Designing a nanobody against a Ruminococcus heavy metal-binding protein

The target was a heavy metal-binding family protein from Ruminococcus: MVKMTLGVEGMMCPHCEAHVNEDISKAFKVESVVSDHDANTTVVVAEAAISEGELKKVIDEAGYKLVSYACENA

The starting nanobody, with residues numbered sequentially along the chain: QVQLQESGGGLVQPGGSLRLSCIASGRTDSLGHMGWFRQVPGKERTFVSGINLIRGRIYYVNSVKGRFTISRDRAKNTVYLQMNSLKPEDTAVYYCAAFDRRDAKTYWGQGTQVTVSS

Predicted complex (target, then binder):
Amino acid sequence: MVKMTLGVEGMMCPHCEAHVNEDISKAFKVESVVSDHDANTTVVVAEAAISEGELKKVIDEAGYKLVSYACENA
Amino acid sequence: QVQLQESGGGLVQPGGSLRLSCIASGRTDSLGHMGWFRQVPGKERTFVSGINLIRGRIYYVNSVKGRFTISRDRAKNTVYLQMNSLKPEDTAVYYCAAFDRRDAKTYWGQGTQVTVSS
Repeated sequence: MVKMTLGVEGMMCPHCEAHVNEDISKAFKVESVVSDHDANTTVVVAEAAISEGELKKVIDEAGYKLVSYACENA
Repeated sequence: QVQLQESGGGLVQPGGSLRLSCIASGRTDSLGHMGWFRQVPGKERTFVSGINLIRGRIYYVNSVKGRFTISRDRAKNTVYLQMNSLKPEDTAVYYCAAFDRRDAKTYWGQGTQVTVSS
């Protein structure tokens, strides 16, 4: 499993979290997606790494901004 | 680089209505969200309602669902909050907010006072 920790700006409320989670889950095969609008983070766990570029595109199109990306084995 | 100007606040009786307006000017083509927050003295600013300008998704805090309606006029870069069935607990300063994806920054208006009192 690979854990990707994303810095995501622009989430204003818990409903924004759910929609970010949904948009990522629709675009990629993932084990889990958890967003936190207070911490400005989205944590994605998947069998294979998803590139920063692919995630940036999905986040931008959802109306937010990807500001950091870290990928590690989980 | 984004300026927000609120209007439409005032004094109203319980059960009354007000319509808030927020006009965005400056660099508005990269805005991802606009919305409304409110603040009671001595407390933190809290979310009320928002609209995702890219996806069209609309959000409300539970306490205002069914009473408040957010909408936008894309041609005027304006977001509205129609507030119906107002209660004394809705009394606050209401702030417009806009998130700009270009610089990843939230911009705020100066606020408009809403007072609900008999």

All structures and binding outcomes here came from computation rather than experiment.

The first design changed His33 to Pro in the nanobody's CDR1 and was predicted to bind better. Histidine had packed against the target's Met12 and Tyr64 and hydrogen bonded to Tyr64 and the Gly63 backbone. Proline kept the packing without either bond, and the nanobody's Arg101 also lost a backbone hydrogen bond to target Asp60. Nonpolar contact seemed to matter more here than those bonds. Pro33 was carried forward.

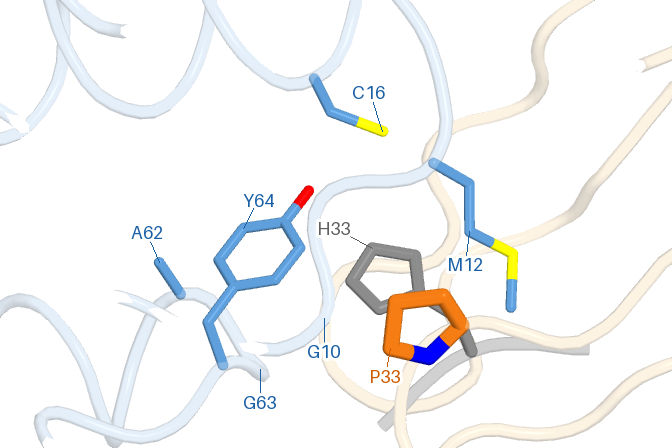
His33 to Pro near target Met12, Gly63 and Tyr64, with the old side chain gray, the new one orange and target residues blue. In every panel, a dashed line is a polar contact in that particular model; a bond that most other predictions lack is treated as absent in the text.

Changing Phe99 to Gln in CDR3 was predicted to diminish binding sharply. The phenyl ring had rested against the target's Glu9, Gly10, Tyr64 and Lys65, and with glutamine the complex could not be modelled reliably. A flexible, polar amide was probably a poor replacement for that broad, nonpolar face.

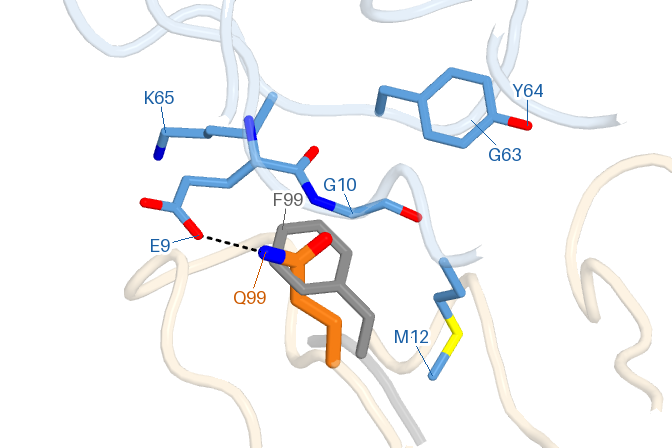
Phe99 to Gln, with target Glu9, Gly10, Tyr64 and Lys65.

Ile54 to Val, in CDR2, was predicted to boost binding. Both side chains packed against target Gly63, so the contacts did not explain the gain. Valine is one carbon shorter and may have fitted more comfortably against the backbone there. It joined Pro33 in the best design so far.

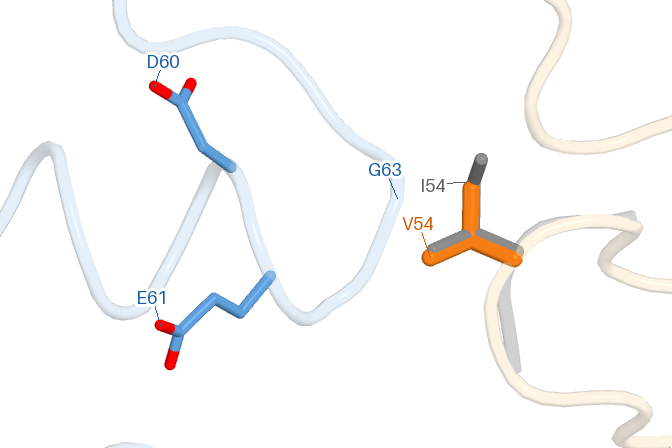
Ile54 to Val, with target Asp60, Glu61 and Gly63.

With Arg55 to Phe, also in CDR2, the nanobody was predicted to bind worse. Arginine had formed a salt bridge with target Asp23, hydrogen bonded to the Glu61 backbone and touched Ala62. Phenylalanine made neither polar bond and lay against His19, Glu61 and Ala62. The nanobody's Arg57 switched its salt bridge from Asp23 to Glu22, while its Tyr59 lost contact with Cys16 and a hydrogen bond to His19. The ring may have crowded these neighbors, and Arg55 stayed.

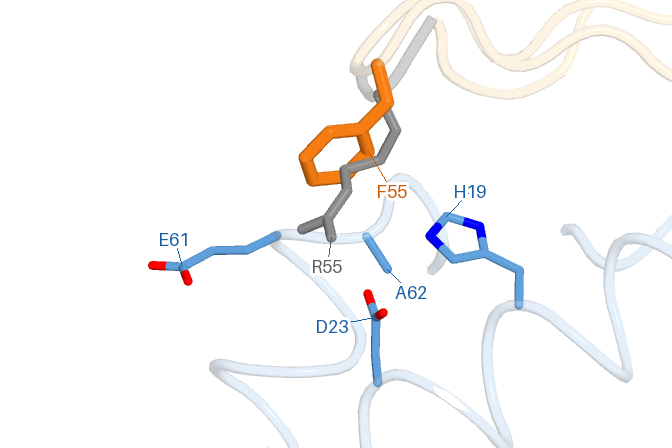
Arg55 to Phe, with target His19, Asp23, Glu61 and Ala62.

The next design took Asn52 to Tyr in CDR2 and was predicted to bind far worse. Asparagine's hydrogen bond to the target's Ala62 backbone gave way to a glancing contact with His19. The nanobody's Val54 came off Gly63, its Arg55 lost Asp23 and Ala62, and its Arg57 gained a salt bridge to Glu22. Tyrosine was probably too large to let the loop sit close.

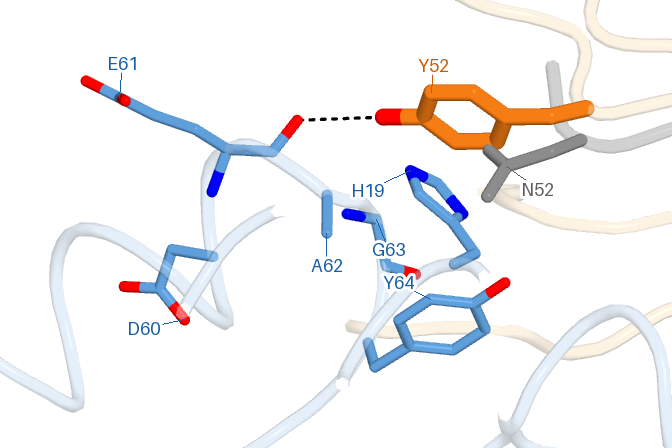
Asn52 to Tyr, with target His19, Ala62 and Gly63.

Gly32 to Ala in CDR1 was predicted to diminish binding. The added methyl group turned a marginal contact with target Gly63 into real packing, and the nanobody's Asn52, Tyr59 and Arg101 each gained a hydrogen bond. However, its Arg55 came away from target Ala62, Phe99 from Tyr64, and Ala104 from Lys65. Even a small side chain apparently shifted the fit, at a cost the new bonds did not repay.

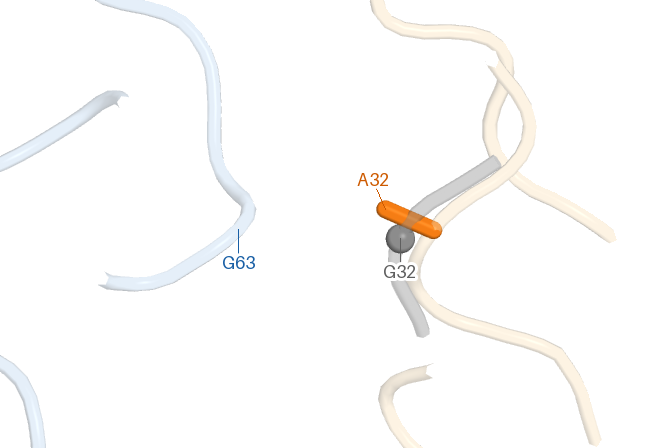
Gly32 to Ala, with target Gly63.

A design combining Gly32 to Leu with Arg57 to Ser in CDR2 was predicted to bind much worse than the best design so far. Leucine found no lasting partner on the target. Arg57 had packed against target His19 and paired with Asp23, whereas the short, neutral serine only grazed His19. The nanobody's Arg55 picked up His19 and Glu22, but its Pro33 lost Met12 and its Tyr59 lost Cys13 and Cys16. Either substitution could have been responsible, and neither was kept.

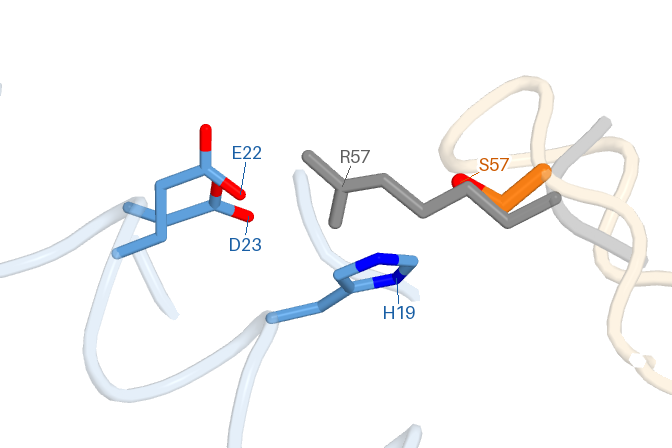
Arg57 to Ser, with target His19, Glu22 and Asp23.

Predicted binding was greatly diminished by Arg101 to Tyr in CDR3. Arginine had packed against target Gly63 and Tyr64, and tyrosine kept only Gly63. The nanobody's Tyr59 also lost target Cys16. These modest changes did not fully account for the drop, although a stiff, neutral ring may have been ill suited to a spot near the target's acidic Asp60.

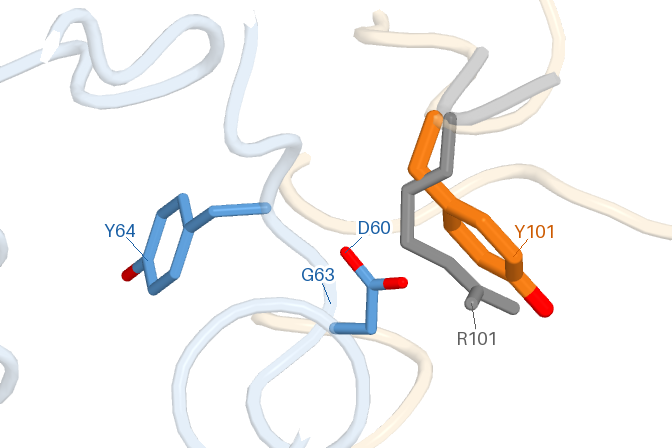
Arg101 to Tyr, with target Asp60, Gly63 and Tyr64.

Arg101 to Lys was predicted to leave binding about the same. Lysine preserved the packing on target Gly63 and Tyr64 and added both a salt bridge and a backbone hydrogen bond to Asp60. Exposed polar bonds often gain little because they replace bonds to water. Together with the tyrosine result, this suggested a preference for a long, flexible, positive side chain. Arginine remained in place.

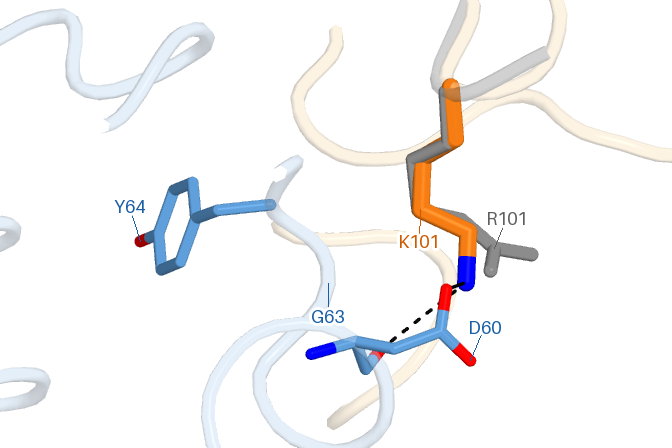
Arg101 to Lys, with target Asp60, Gly63 and Tyr64.

Two CDR2 substitutions, Val54 to Tyr and Arg57 to Leu, gave a design predicted to bind worse. Tyrosine packed on target Gly63 as valine had, and leucine kept His19 but could not form the salt bridge to Asp23. The nanobody's Arg101 gained polar bonds to Asp60, Tyr64 and Lys65, while its Tyr59 lost both target cysteines. That loss had also accompanied serine at 57, hinting that Arg57 helped position Tyr59, though it was never changed alone.

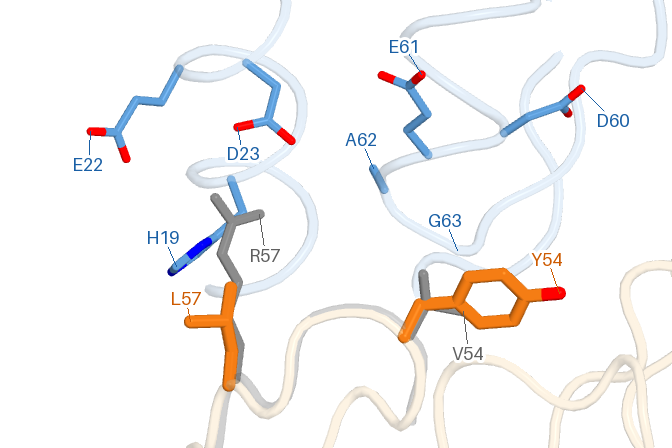
Val54 to Tyr and Arg57 to Leu, with target His19, Asp23 and Gly63.

Pairing Pro33 to Tyr with Phe99 to His was predicted to diminish binding severely. No dependable bound structure emerged, so nothing could be said about what replaced proline's packing on target Met12 and Tyr64 or phenylalanine's four-residue patch. The smaller, more polar histidine was a plausible cause, given the glutamine result, but its effect could not be separated from that of Tyr33.

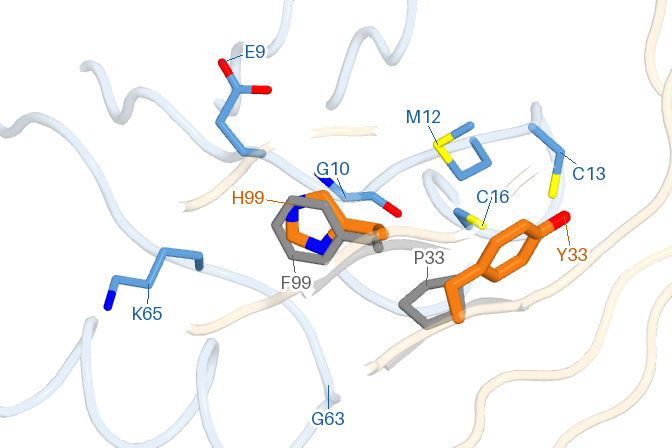
Pro33 to Tyr and Phe99 to His, with target Glu9, Gly10, Met12 and Lys65.

Within CDR3, Phe99 to Trp together with Thr106 to Pro was predicted to bind worse. Tryptophan kept target Glu9 and Gly10 but exchanged Tyr64 and Lys65 for Met12, and proline lost threonine's faint touch on Met12. The nanobody's Ala104 left Glu9 and Lys65, and its Arg101 left Tyr64, although Arg101 gained a hydrogen bond to Lys65 and Pro33 reached Gly10. The larger ring, the stiffer backbone or both may have displaced the loop.

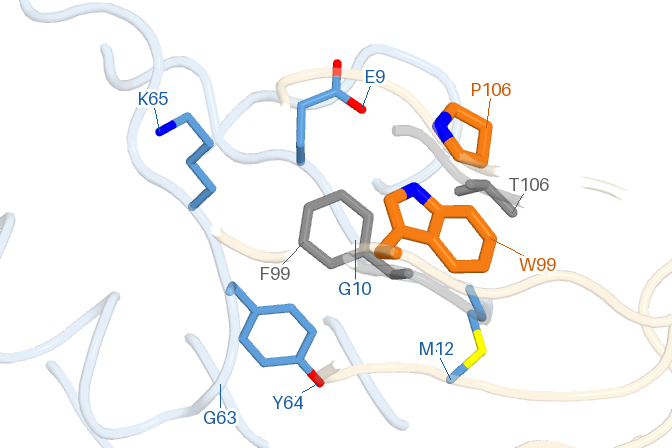
Phe99 to Trp and Thr106 to Pro, with target Glu9, Gly10, Met12, Tyr64 and Lys65.

For Phe99 to Ala, the prediction was far worse binding, with no trustworthy placement of the nanobody. Alanine is nonpolar, but its single methyl group could hardly span target Glu9, Gly10, Tyr64 and Lys65. The position appeared to need the ring's size as well as its hydrophobic character.

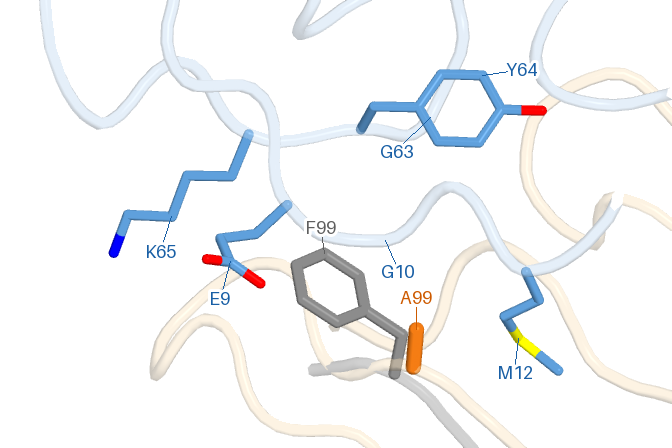
Phe99 to Ala, with target Glu9, Gly10, Tyr64 and Lys65.

The design with Phe99 to Tyr was predicted to bind much worse. Adding just a hydroxyl to the ring that had covered target Glu9, Gly10, Tyr64 and Lys65 left the binding arrangement uncertain. Perhaps the hydroxyl had no room, or would have been buried without a partner. The best design so far still carried only Pro33 and Val54 as substitutions.

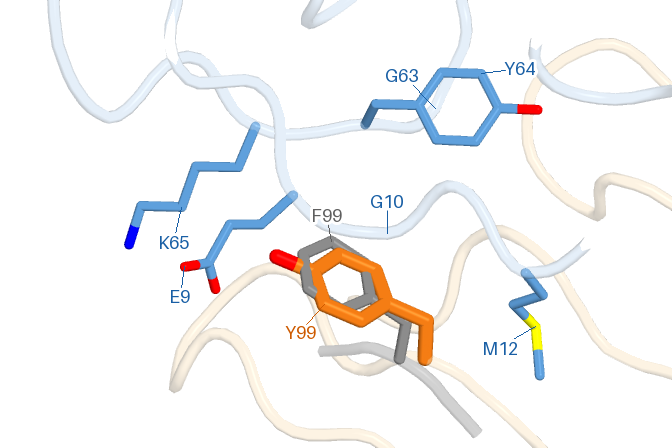
Phe99 to Tyr, with target Glu9, Gly10, Tyr64 and Lys65.

Pro33 to Phe combined with Arg55 to Leu was predicted to boost binding. Phe33 packed on target Met12 but no longer on Tyr64, which the nanobody's Arg101 also lost. Leu55 kept Ala62 and gave up arginine's bonds to Asp23 and Glu61. The contacts alone did not explain the gain, and neither substitution could claim it separately. Aromatic rings do pack well against methionine, and leucine may have covered Ala62 without disturbing its neighbors. Both were carried forward.

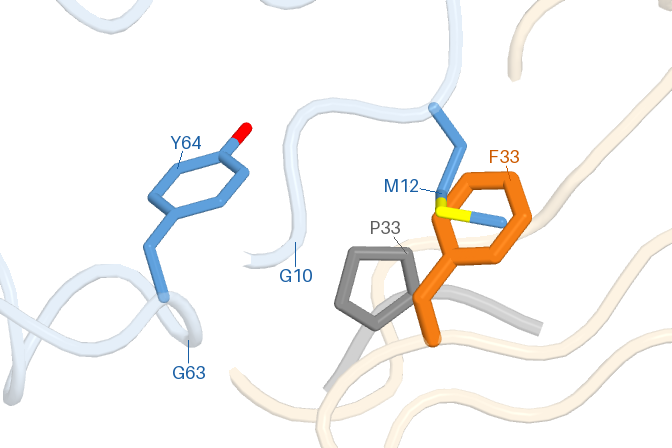
Pro33 to Phe, with target Gly10, Met12, Gly63 and Tyr64.

From that design, Phe33 to Arg was predicted to diminish binding substantially. Arginine abandoned target Met12, hydrogen bonded to His19, Tyr64 and the Ala62 backbone, and packed on Gly63 and Tyr64. The nanobody's framework residues Phe37 and Phe47 gained Cys13 and His15, respectively. Meanwhile its Asn52 bond moved from Ala62 to Glu61, and Val54 and Leu55 lost their packing. The long, charged side chain seemed to have pushed CDR2 out of position, and Phe33 was retained.

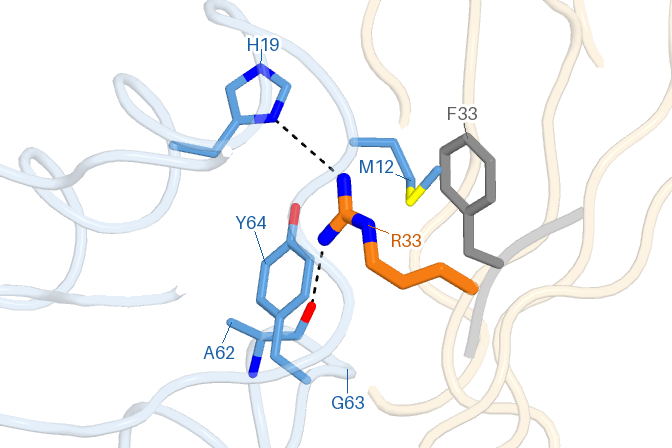
Phe33 to Arg, with target Met12, His19, Ala62, Gly63 and Tyr64.

Changing Leu55 to Tyr gave a nanobody predicted to bind far worse. Tyrosine kept leucine's contact with target Ala62, added His19 and hydrogen bonded to Asp23. But the nanobody's Arg57 lost its salt bridge to Asp23, and its Tyr59 lost Cys16 and the hydrogen bond to His19. Phenylalanine at 55 had brought the same losses, suggesting that a ring here intruded on space those two residues needed.

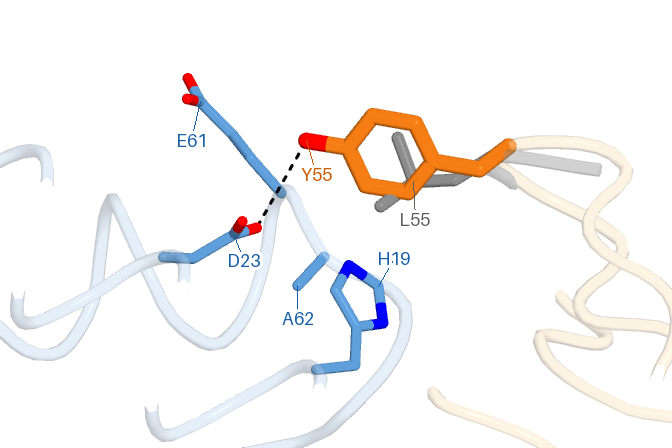
Leu55 to Tyr, with target His19, Asp23, Glu61 and Ala62.

The best design overall carried His33 to Phe, Ile54 to Val and Arg55 to Leu. It was predicted to bind far better than the starting nanobody, with a confidently modelled interface.

Its sequence was: QVQLQESGGGLVQPGGSLRLSCIASGRTDSLGFMGWFRQVPGKERTFVSGINLVLGRIYYVNSVKGRFTISRDRAKNTVYLQMNSLKPEDTAVYYCAAFDRRDAKTYWGQGTQVTVSS

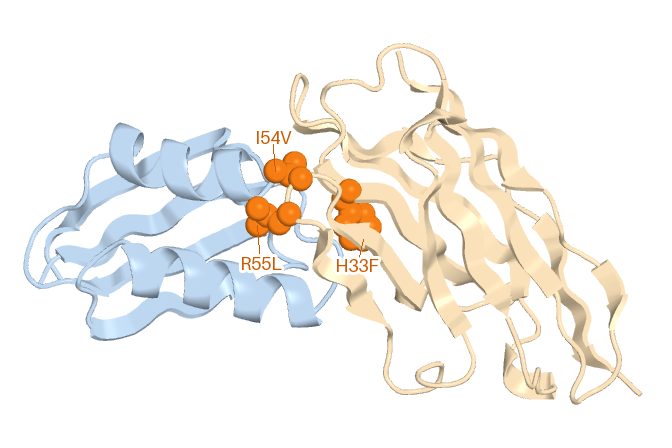
The final complex, with the target pale blue, the nanobody pale orange and the side chains that differ from the start as orange spheres.

The predictions favored a binder that covered this target with closely fitted, largely nonpolar side chains. Binder position 99 was especially demanding, with phenylalanine preferred against target Glu9, Gly10, Tyr64 and Lys65, and Ala104 beside it. Target Met12 suited nonpolar contact from binder Phe33 and Phe37, while binder Phe47 covered Cys13. Around target Ala62 and Gly63, the favored binder residues were a small hydrogen-bonding Asn52, aliphatic Val54 and Leu55, and a long, positive arginine or lysine at 101. Binder Tyr59 spanned target Cys13, His15, Cys16 and His19, alongside Arg57 and its salt bridge to Asp23.

The predictions argued against replacing binder Phe99, adding a side chain at 32, putting arginine at 33, or placing aromatic rings at 52, 55 or 101. Extra hydrogen bonds and salt bridges were no guarantee of better predicted binding, particularly when existing packing was lost to make them.